The binder covers a patch of β-strands on a Brevibacillus transporter, in a sequence that may represent just one domain of the protein. Aromatic and small nonpolar side chains fill the middle of the patch, with arginines around the rim and a loop rich in glycine and proline to one side.

Target sequence: MAYNFPPGPPGGGNFPGPPPGPPPSTIPFRGFQQQRFSSFRPCLFRNTFVWLRNGNQFWFYPVFVVPGGASGYRWTGNRWRFYALEIRRVEHFACF

The starting design is a helical minibinder of 86 residues: EESEEEIEEQFKAIKLILKLLKTMSTKEQKKEIAEEPHSFKFFLGKIEKKLKKRLKKEEPELFAVFKKIKKLEEKHMKKAAKKAKQ

Structure prediction before any mutation:
């Protein structure tokens, strides 16, 4: 099965909305992913679990990445909401 | 459709990204646009459709960044289209 290759944006004429369904129900083990990136670019259009330096954690779906941050959608527990995030606030993240 | 809360969250997100873009040189901005032009078009479209008037009124410096990035993205798309034709 081909997996782990990030999908491109859906449809050429439409920009991506949030994922059609909820994120994975399993919270990843933080020690499982040891790498830190200087950007969210490797996770573009992938479900990404984020651990903030302040202790908050959530699923994030980046659709736009720049140096220093990204925008996309954050899972609130029942829906995706548009959100942006600075790398400097992030302790760790992992995408799937 | 969208609640006031959702619009406020979108506006906060857009301001954060424009602030990051503002810290970059024009050369860096062009490089980022060339790497993911689709994503830039999406981001700019979000502003254009719903939040442009508010951004111009409340954040004129960030509005200038938006306008600059929009021009750079349009130039990139024209150049890419011309090169694809030869």
């Amino acid at each position: 099965m081909a997996y782990n290759f990030p999908p491109g944006p859906p449809g050429g004429g439409n920009f991506p909305g949030p994922p059609p369904g909820p994120p994975p129900s399993t919270i990843p083990f933080r020690g499982f992913q040891q790498q830190r990136f200087s950007s969210f670019r490797p996770c573009l259009f992938r479900n990404t679990f984020v651990w903030l330096r302040n202790g908050n954690q959530f699923w994030f779906y980046p659709v736009f990445v720049v140096p220093g941050g990204a925008s996309g959608y954050r899972w609130t527990g029942n829906r995706w909401r548009f959100y942006a995030l600075e790398i400097r606030r992030v302790e760790h993240f992992a995408c799937f | 459709e969208e609640s006031e809360e959702e619009i406020e969250e979108q506006f906060k997100a857009i301001k954060l990204i424009l602030k990051l873009l503002k810290t970059m040189s024009t050369k860096e901005q062009k490089k980022e646009i060339a790497e993911e032009p689709h994503s830039f078009k999406f981001f700019l479209g979000k502003i254009e459709k719903k939040l442009k008037k508010r951004l111009k009124k409340e954040e004129p410096e960030l509005f200038a960044v938006f306008k600059k990035i929009k021009k750079l993205e349009e130039k990139h798309m024209k150049k890419a289209a011309k090169k694809a034709k030869q």

All structures here are computed, and every binding outcome is a prediction drawn from a modelled interface, not a measurement. Each trial mutates the template, meaning the best binder so far, and is compared with it.

Trial 1 combines p.Leu21Tyr and p.Ser39Tyr. Within the binder, these changes sharply decrease the predicted affinity for the target. In the template, Leu21 in helix 1 rests against target Val66, and Ser39 in helix 3 against target Phe64. The variant has no reliable docking position. Large rings may crowd the strand carrying these target residues, but the two effects cannot be separated. Neither mutation is kept.

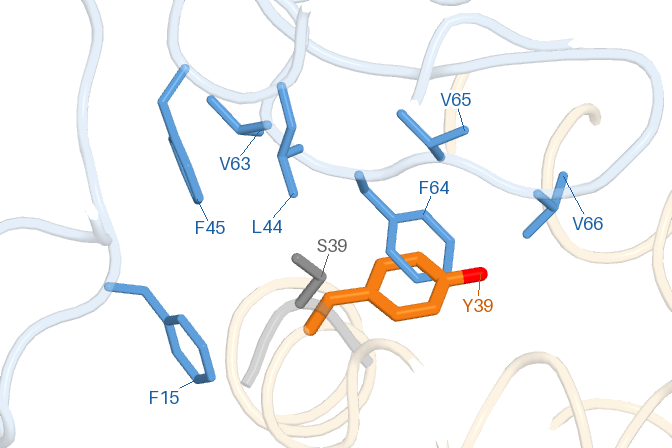
The variant with p.Ser39Tyr is laid onto the template's pose near target Phe64, Val65 and Val66, with the old side chain gray, the new one orange and target residues blue. Each close-up shows one of several predicted models, with close polar atoms joined by dashes; some don't hold up in repeat predictions, and the text doesn't count them.

Trial 2 makes p.Leu20Tyr and p.Glu35Ala. Given these mutations, the variant is expected to fall far short of the template in binding the target. Tyr20, in helix 1, meets target Val66 and Gly68 just as leucine does. Position 35, in helix 2, only grazes target Arg41 with either side chain, and binder His38 gains contact with target Phe15. These contacts do not explain the loss, and the template stays as it is.

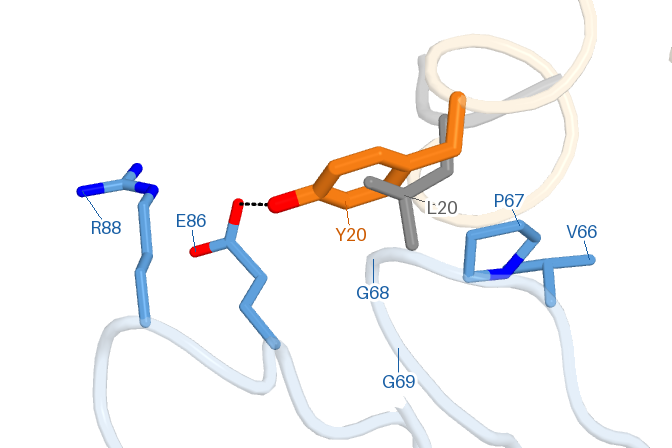
The site of p.Leu20Tyr is shown with target Val66, Pro67, Gly68 and Gly69.

Trial 3 is p.Glu35Pro. With it introduced, the binder's modelled affinity for the target falls. The faint contact with target Arg41 disappears, while binder Leu16 picks up target Leu85. Proline lacks the backbone hydrogen that a helix uses for hydrogen bonding, so it may disturb helix 2, and it also removes a negative charge near the arginine. Glu35 stays.

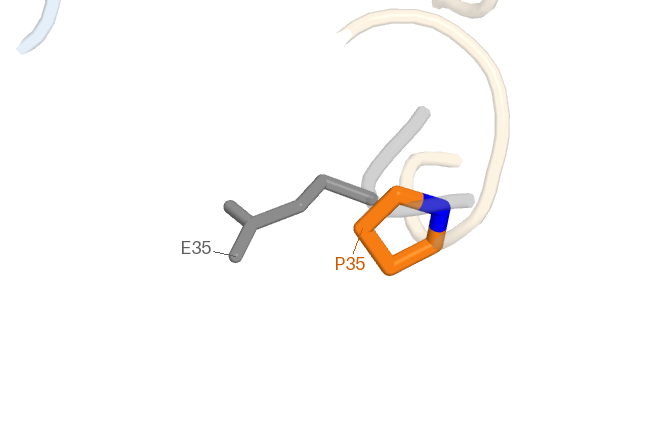
The site of p.Glu35Pro is shown with the old binder laid onto the new pose and no target residue near enough to draw.

Trial 4 is p.Ile17Trp. The change greatly lowers the binder's predicted affinity. Ile17, in helix 1, sits in the middle of the patch against target Phe64, Ala70, Ser71 and Ala84. With tryptophan there, no dependable complex emerges. The likely reason is that a compact aliphatic side chain fits this space, whereas a broad, rigid ring holds the helix off the strands. The template keeps Ile17.

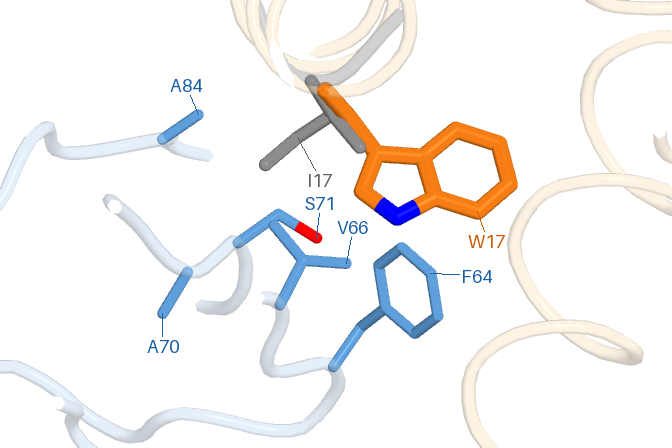
The variant with p.Ile17Trp is overlaid on the template's pose among target Phe64, Val66, Ala70, Ser71 and Ala84.

Trial 5 pairs p.Glu6Val with p.Phe43His. The variant is expected to bind far more weakly than the template. Before the change, Glu6 in helix 1 forms a salt bridge with target Arg79, and Phe43 in helix 3 lies against target Phe64. Afterwards the binder's placement is uncertain. Valine cannot pair with a charge, and histidine is a smaller, more polar partner for a phenyl ring, so either could be responsible. Both are dropped.

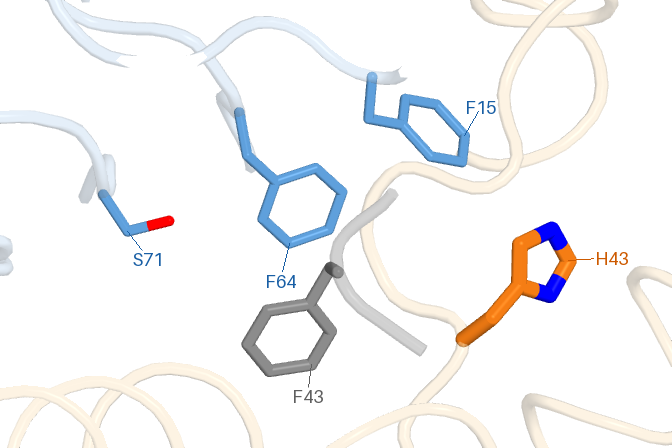
The variant with p.Phe43His is overlaid on the template's pose beside target Phe15, Phe64 and Ser71.

Trial 6 makes p.Glu6Asp and p.Ser39Lys. With these introduced, the computed affinity holds about steady. Asp6 keeps the salt bridge to target Arg79 and adds one to Arg81, and binder Glu9 comes to rest against Arg81 too. Lys39 still touches target Phe64 and hydrogen-bonds to the backbone of Val65, but it brings its positive charge close to target Arg41. The new attractions and this repulsion may cancel. The template is unchanged.

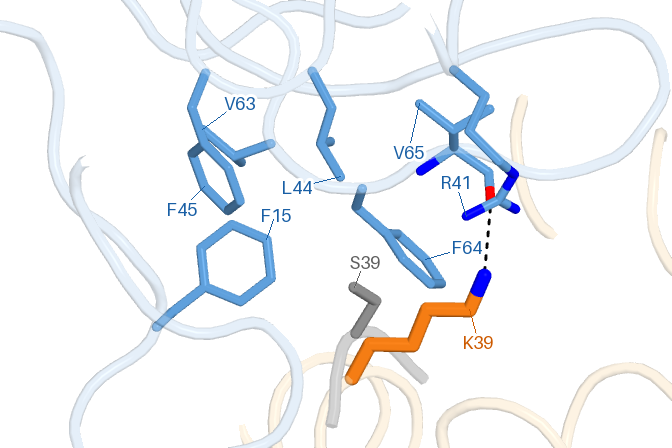
The site of p.Ser39Lys is shown with target Arg41, Phe64 and Val65.

Trial 7 combines p.Ile17His and p.Glu35Asp. Together they steeply reduce the binder's predicted affinity. Isoleucine's packing around target Phe64 and Ala84, and glutamate's light touch on target Arg41, give way to a complex that cannot be placed with confidence. A polar ring in the largely nonpolar site at 17 is a plausible cause, in line with the tryptophan result, though the shorter acid at 35 may contribute. Neither is carried forward.

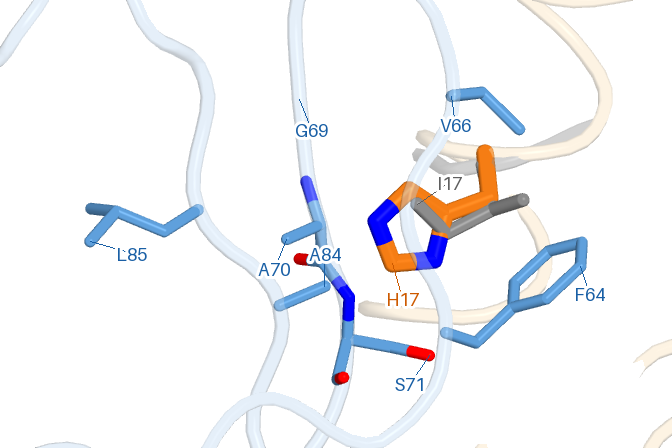
The variant with p.Ile17His is overlaid on the template's pose near target Phe64, Ala70, Ser71 and Ala84.

Trial 8 is p.Phe40Tyr. Given this mutation, the variant is expected to surpass the template in binding the target. The helix 3 ring lies against target Phe64 both before and after, and binder Phe43 now also reaches target Phe15. The added hydroxyl has no identified partner on the target, so the benefit may come from a small shift in how helix 3 sits. The variant with Tyr40 becomes the template.

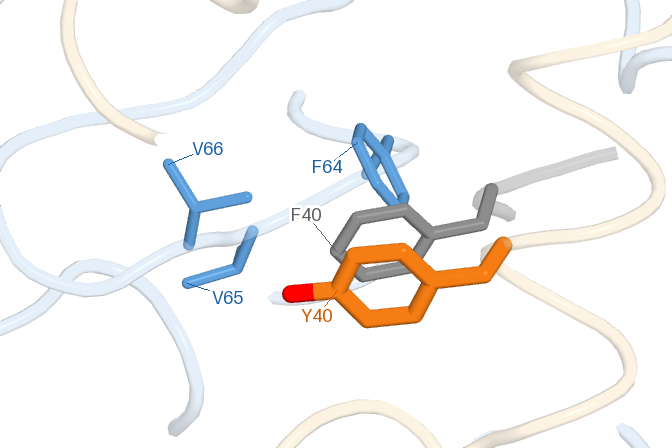
The site of p.Phe40Tyr is shown with target Phe64, Val65 and Val66.

Trial 9 is p.Ser39Val. With it introduced, the modelled affinity plunges. Serine tucks against target Phe64, whereas the valine variant finds no trustworthy binding position. Size alone is an unlikely explanation, since the longer lysine is accommodated in trial 6, albeit alongside another mutation. Valine branches right next to the backbone, which may crowd the contact or suit helix 3 poorly. Ser39 is retained.

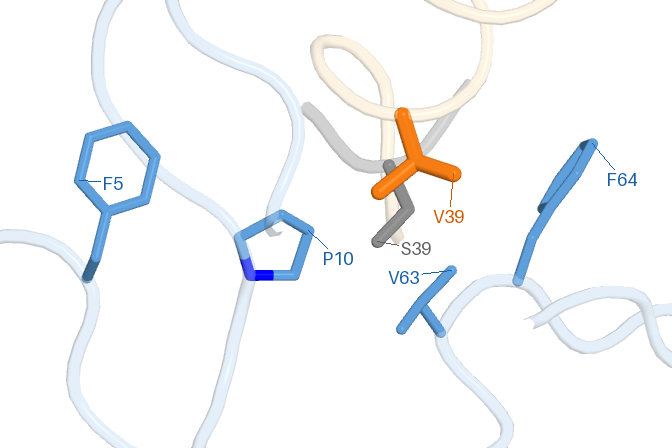
The site of p.Ser39Val is shown with target Phe5, Pro10, Val63 and Phe64.

Trial 10 is p.Glu9Asp. Within the binder, this change increases the predicted affinity for the target. Glu9, in helix 1, only brushes target Arg81 and Phe82, but Asp9 forms a salt bridge with the arginine and packs against the ring. Binder Glu5 also gains a salt bridge to target Arg79, while contacts lapse between binder Ile17 and target Ala84, and between binder Lys46 and target Phe82. The shorter acid seems to hold its charge at a better distance for this rim. Asp9 joins the template.

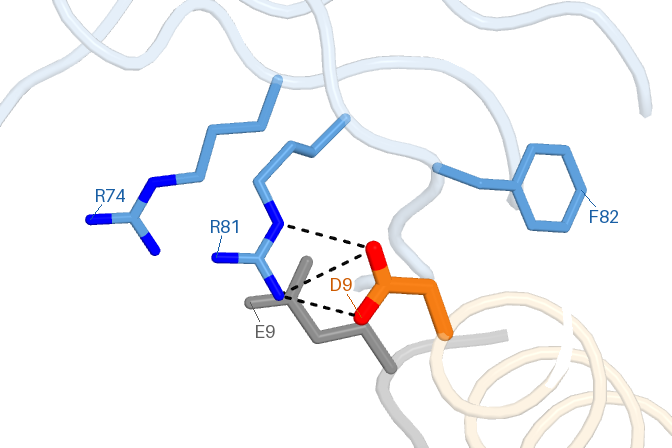
The site of p.Glu9Asp is shown with target Arg74, Arg81 and Phe82.

Trial 11 makes p.Glu32Asn and p.Phe42Leu. The variant is expected to outdo the template in binding. In helix 2, Asn32 keeps glutamate's contact with target Pro67 but gives up the salt bridge to Arg41. In helix 3, Leu42 keeps phenylalanine's contacts with target Asn14 and Phe15 and adds Gly13. Binder Ile17 and Lys46 regain target Ala84 and Phe82, respectively. Leucine may nestle better against the loop, but neither mutation can be credited alone. Both enter the template.

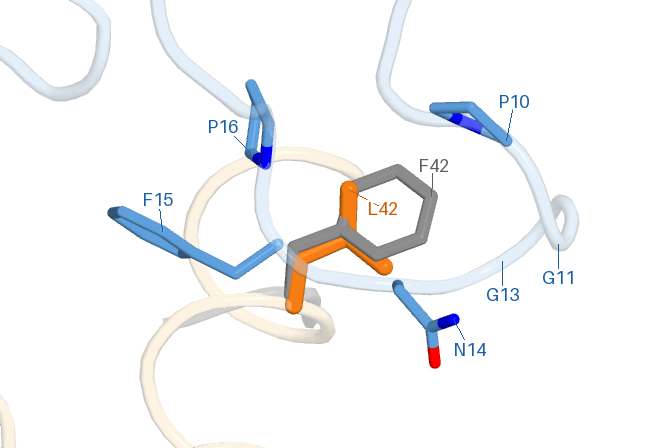
The site of p.Phe42Leu is shown with target Gly13, Asn14, Phe15 and Pro16.

Trial 12 pairs p.Glu28Asp with p.Leu42Tyr. With these introduced, the computed affinity drops. Position 28, in helix 2, has no persistent contact with the target as either acid. Tyr42 touches target Pro9 in place of Gly13, Asn14 and Phe15, and binder Lys46 loses target Phe82. The larger ring seems to fit the loop differently and less well, although an indirect effect from position 28 is possible. The pair is set aside.

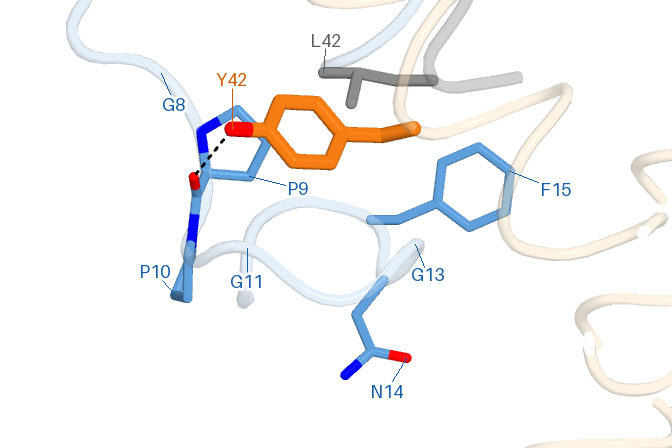
The site of p.Leu42Tyr is shown with target Pro9, Gly13, Asn14 and Phe15.

Trial 13 is p.Asp9Met. The change markedly weakens the binder's predicted affinity. Aspartate's salt bridge to target Arg81 and its packing on Phe82 shrink to glancing contacts. Methionine has no charge to offer the arginine, and its long nonpolar chain evidently does not compensate by settling onto the ring. Asp9 remains.

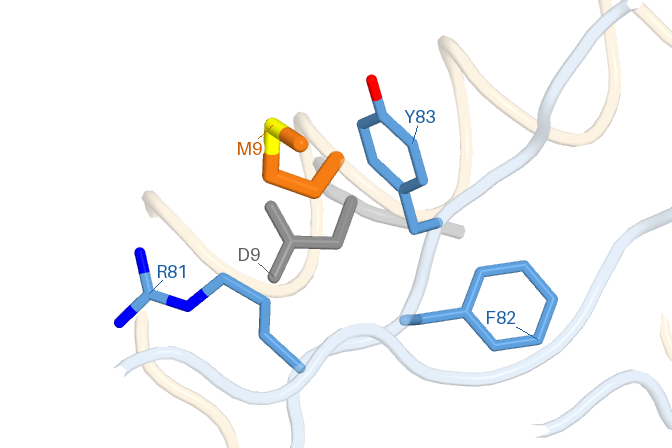
The site of p.Asp9Met is shown with target Arg81, Phe82 and Tyr83.

Trial 14 combines p.Ile17Phe and p.Phe43Met. Given these mutations, the variant is expected to trail the template by a wide margin. In the template, Ile17 contacts target Phe64, Val66, Ala70, Ser71 and Ala84, and Phe43 contacts target Phe15 and Phe64. The variant yields no convincing pose. Both replacements are nonpolar, which points to shape: a ring may again be too bulky at 17, or a flexible chain may be a poor substitute for the ring at 43. Neither is adopted.

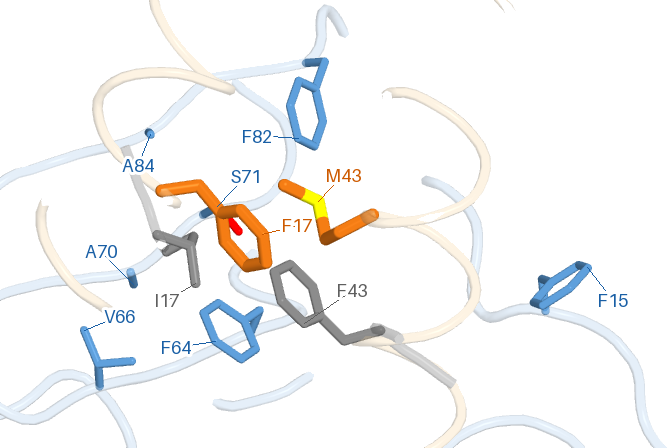
The sites of p.Ile17Phe and p.Phe43Met are shown with target Phe15, Phe64, Val66, Phe82 and Ala84.

Trial 15 makes p.Glu28Ala and p.Leu42Ile. With these introduced, the modelled affinity declines. Position 28 again has no lasting target contact. Ile42 keeps target Asn14 and Phe15 but loses Gly13, and binder Ala13, Ile17 and Lys46 lose target Tyr83, Ala84 and Phe82, respectively. Moving the branch closer to the backbone may alter how the binder seats, though this trial also removes Glu28, so the cause is not isolated. The template stands.

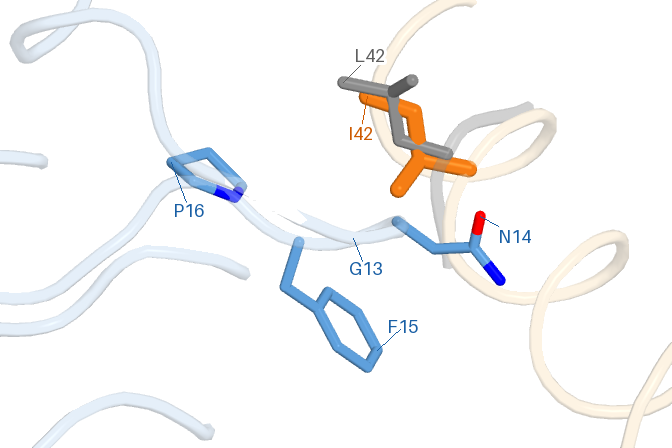
The site of p.Leu42Ile is shown with target Gly13, Asn14, Phe15 and Pro16.

Trial 16 is p.Asp9Pro. Within the binder, it severely decreases the predicted affinity. Pro9 only skims target Arg81 and Phe82, without aspartate's salt bridge. Binder Glu5 also loses its packing and salt bridge with Arg81, and binder Leu42 loses target Phe15. Beyond removing the charge, proline probably distorts this stretch of helix 1. It is not kept.

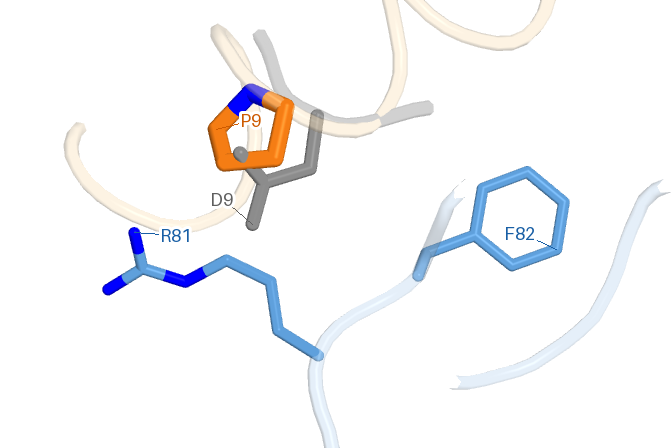
The site of p.Asp9Pro is shown with target Arg81 and Phe82.

Trial 17 is p.Leu21Gln. The variant is expected to bind much less well than the template. Leucine makes a nonpolar contact with target Val66, and with glutamine the binder has no well-defined placement. The two side chains are similar in size, which suggests that a polar amide is unwelcome against the valine. The tyrosine of trial 1, both larger and more polar than leucine, is consistent with this. Leu21 stays.

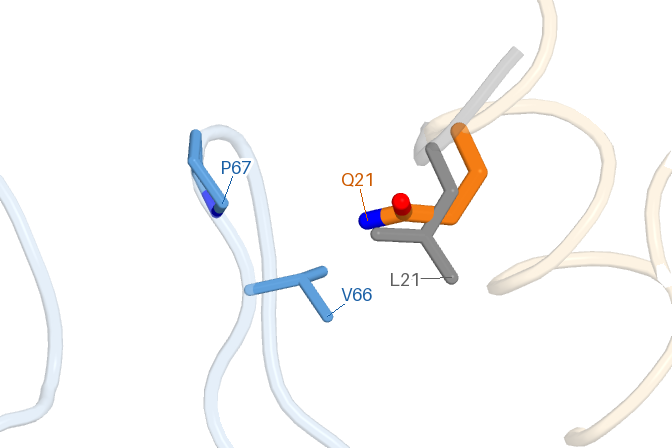
The site of p.Leu21Gln is shown with target Val66 and Pro67.

Trial 18 is p.Asp9Glu, which restores the starting residue. With it introduced, the computed affinity falls steeply. Glu9 still forms a salt bridge with target Arg81 but no longer packs on Phe82, and binder Glu5 loses its salt bridge to target Arg79 and its packing on Arg81. At the target's loop, binder Leu42 trades Asn14 for Pro16, and binder His38 hydrogen-bonds to the backbone of Gly11. Charge alone appears insufficient, as one extra methylene seems to shift the wider interface. The template keeps Asp9.

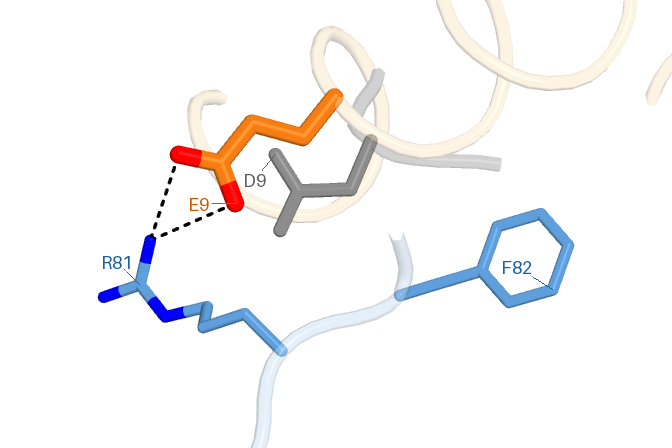
The site of p.Asp9Glu is shown with target Arg81 and Phe82.

The best design overall is the variant from trial 11, which carries p.Glu9Asp, p.Glu32Asn, p.Phe40Tyr and p.Phe42Leu. It is predicted to bind far better than the starting design, and its interface is modelled with confidence.

Final sequence: EESEEEIEDQFKAIKLILKLLKTMSTKEQKKNIAEEPHSYKLFLGKIEKKLKKRLKKEEPELFAVFKKIKKLEEKHMKKAAKKAKQ

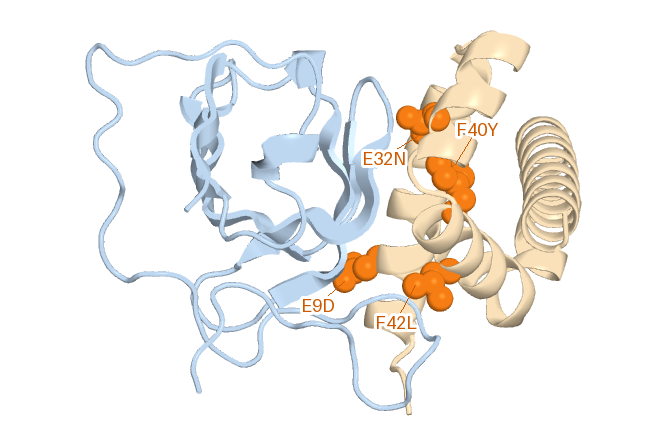
The whole final complex is shown with the target pale blue, the binder pale orange and the side chains that differ from the start as orange spheres.

The predictions favor a binder that lays compact nonpolar side chains from helix 1 across the target's strands. Binder Ala13 and Leu16 cover the area around target Ala84, Ile17 fills the center, and Leu20 and Leu21 meet target Val66. Rings at 17 and a polar side chain at 21 are best avoided. Tyrosine at 20 also fares badly, though only as part of a pair.

On helix 3, the predictions favor serine over valine at 39 and tyrosine over phenylalanine at 40, both facing target Phe64. They also support Phe43 against target Phe15 and Phe64, and Leu42 against the loop from target Gly13 to Phe15, although the evidence at these two positions comes from paired mutations.

At the rim, the modelled interface pairs acids with arginines: binder Glu5 with target Arg79 and Arg81, and binder Glu35 and Glu36 with target Arg41. Not every such pairing is needed, since the best design has a neutral Asn32. Proline is disfavored at both helical positions tried, 9 and 35. The clearest preference is for aspartate at 9, which pairs with target Arg81 while packing on Phe82, and which is predicted to bind much better than methionine, proline or even glutamate.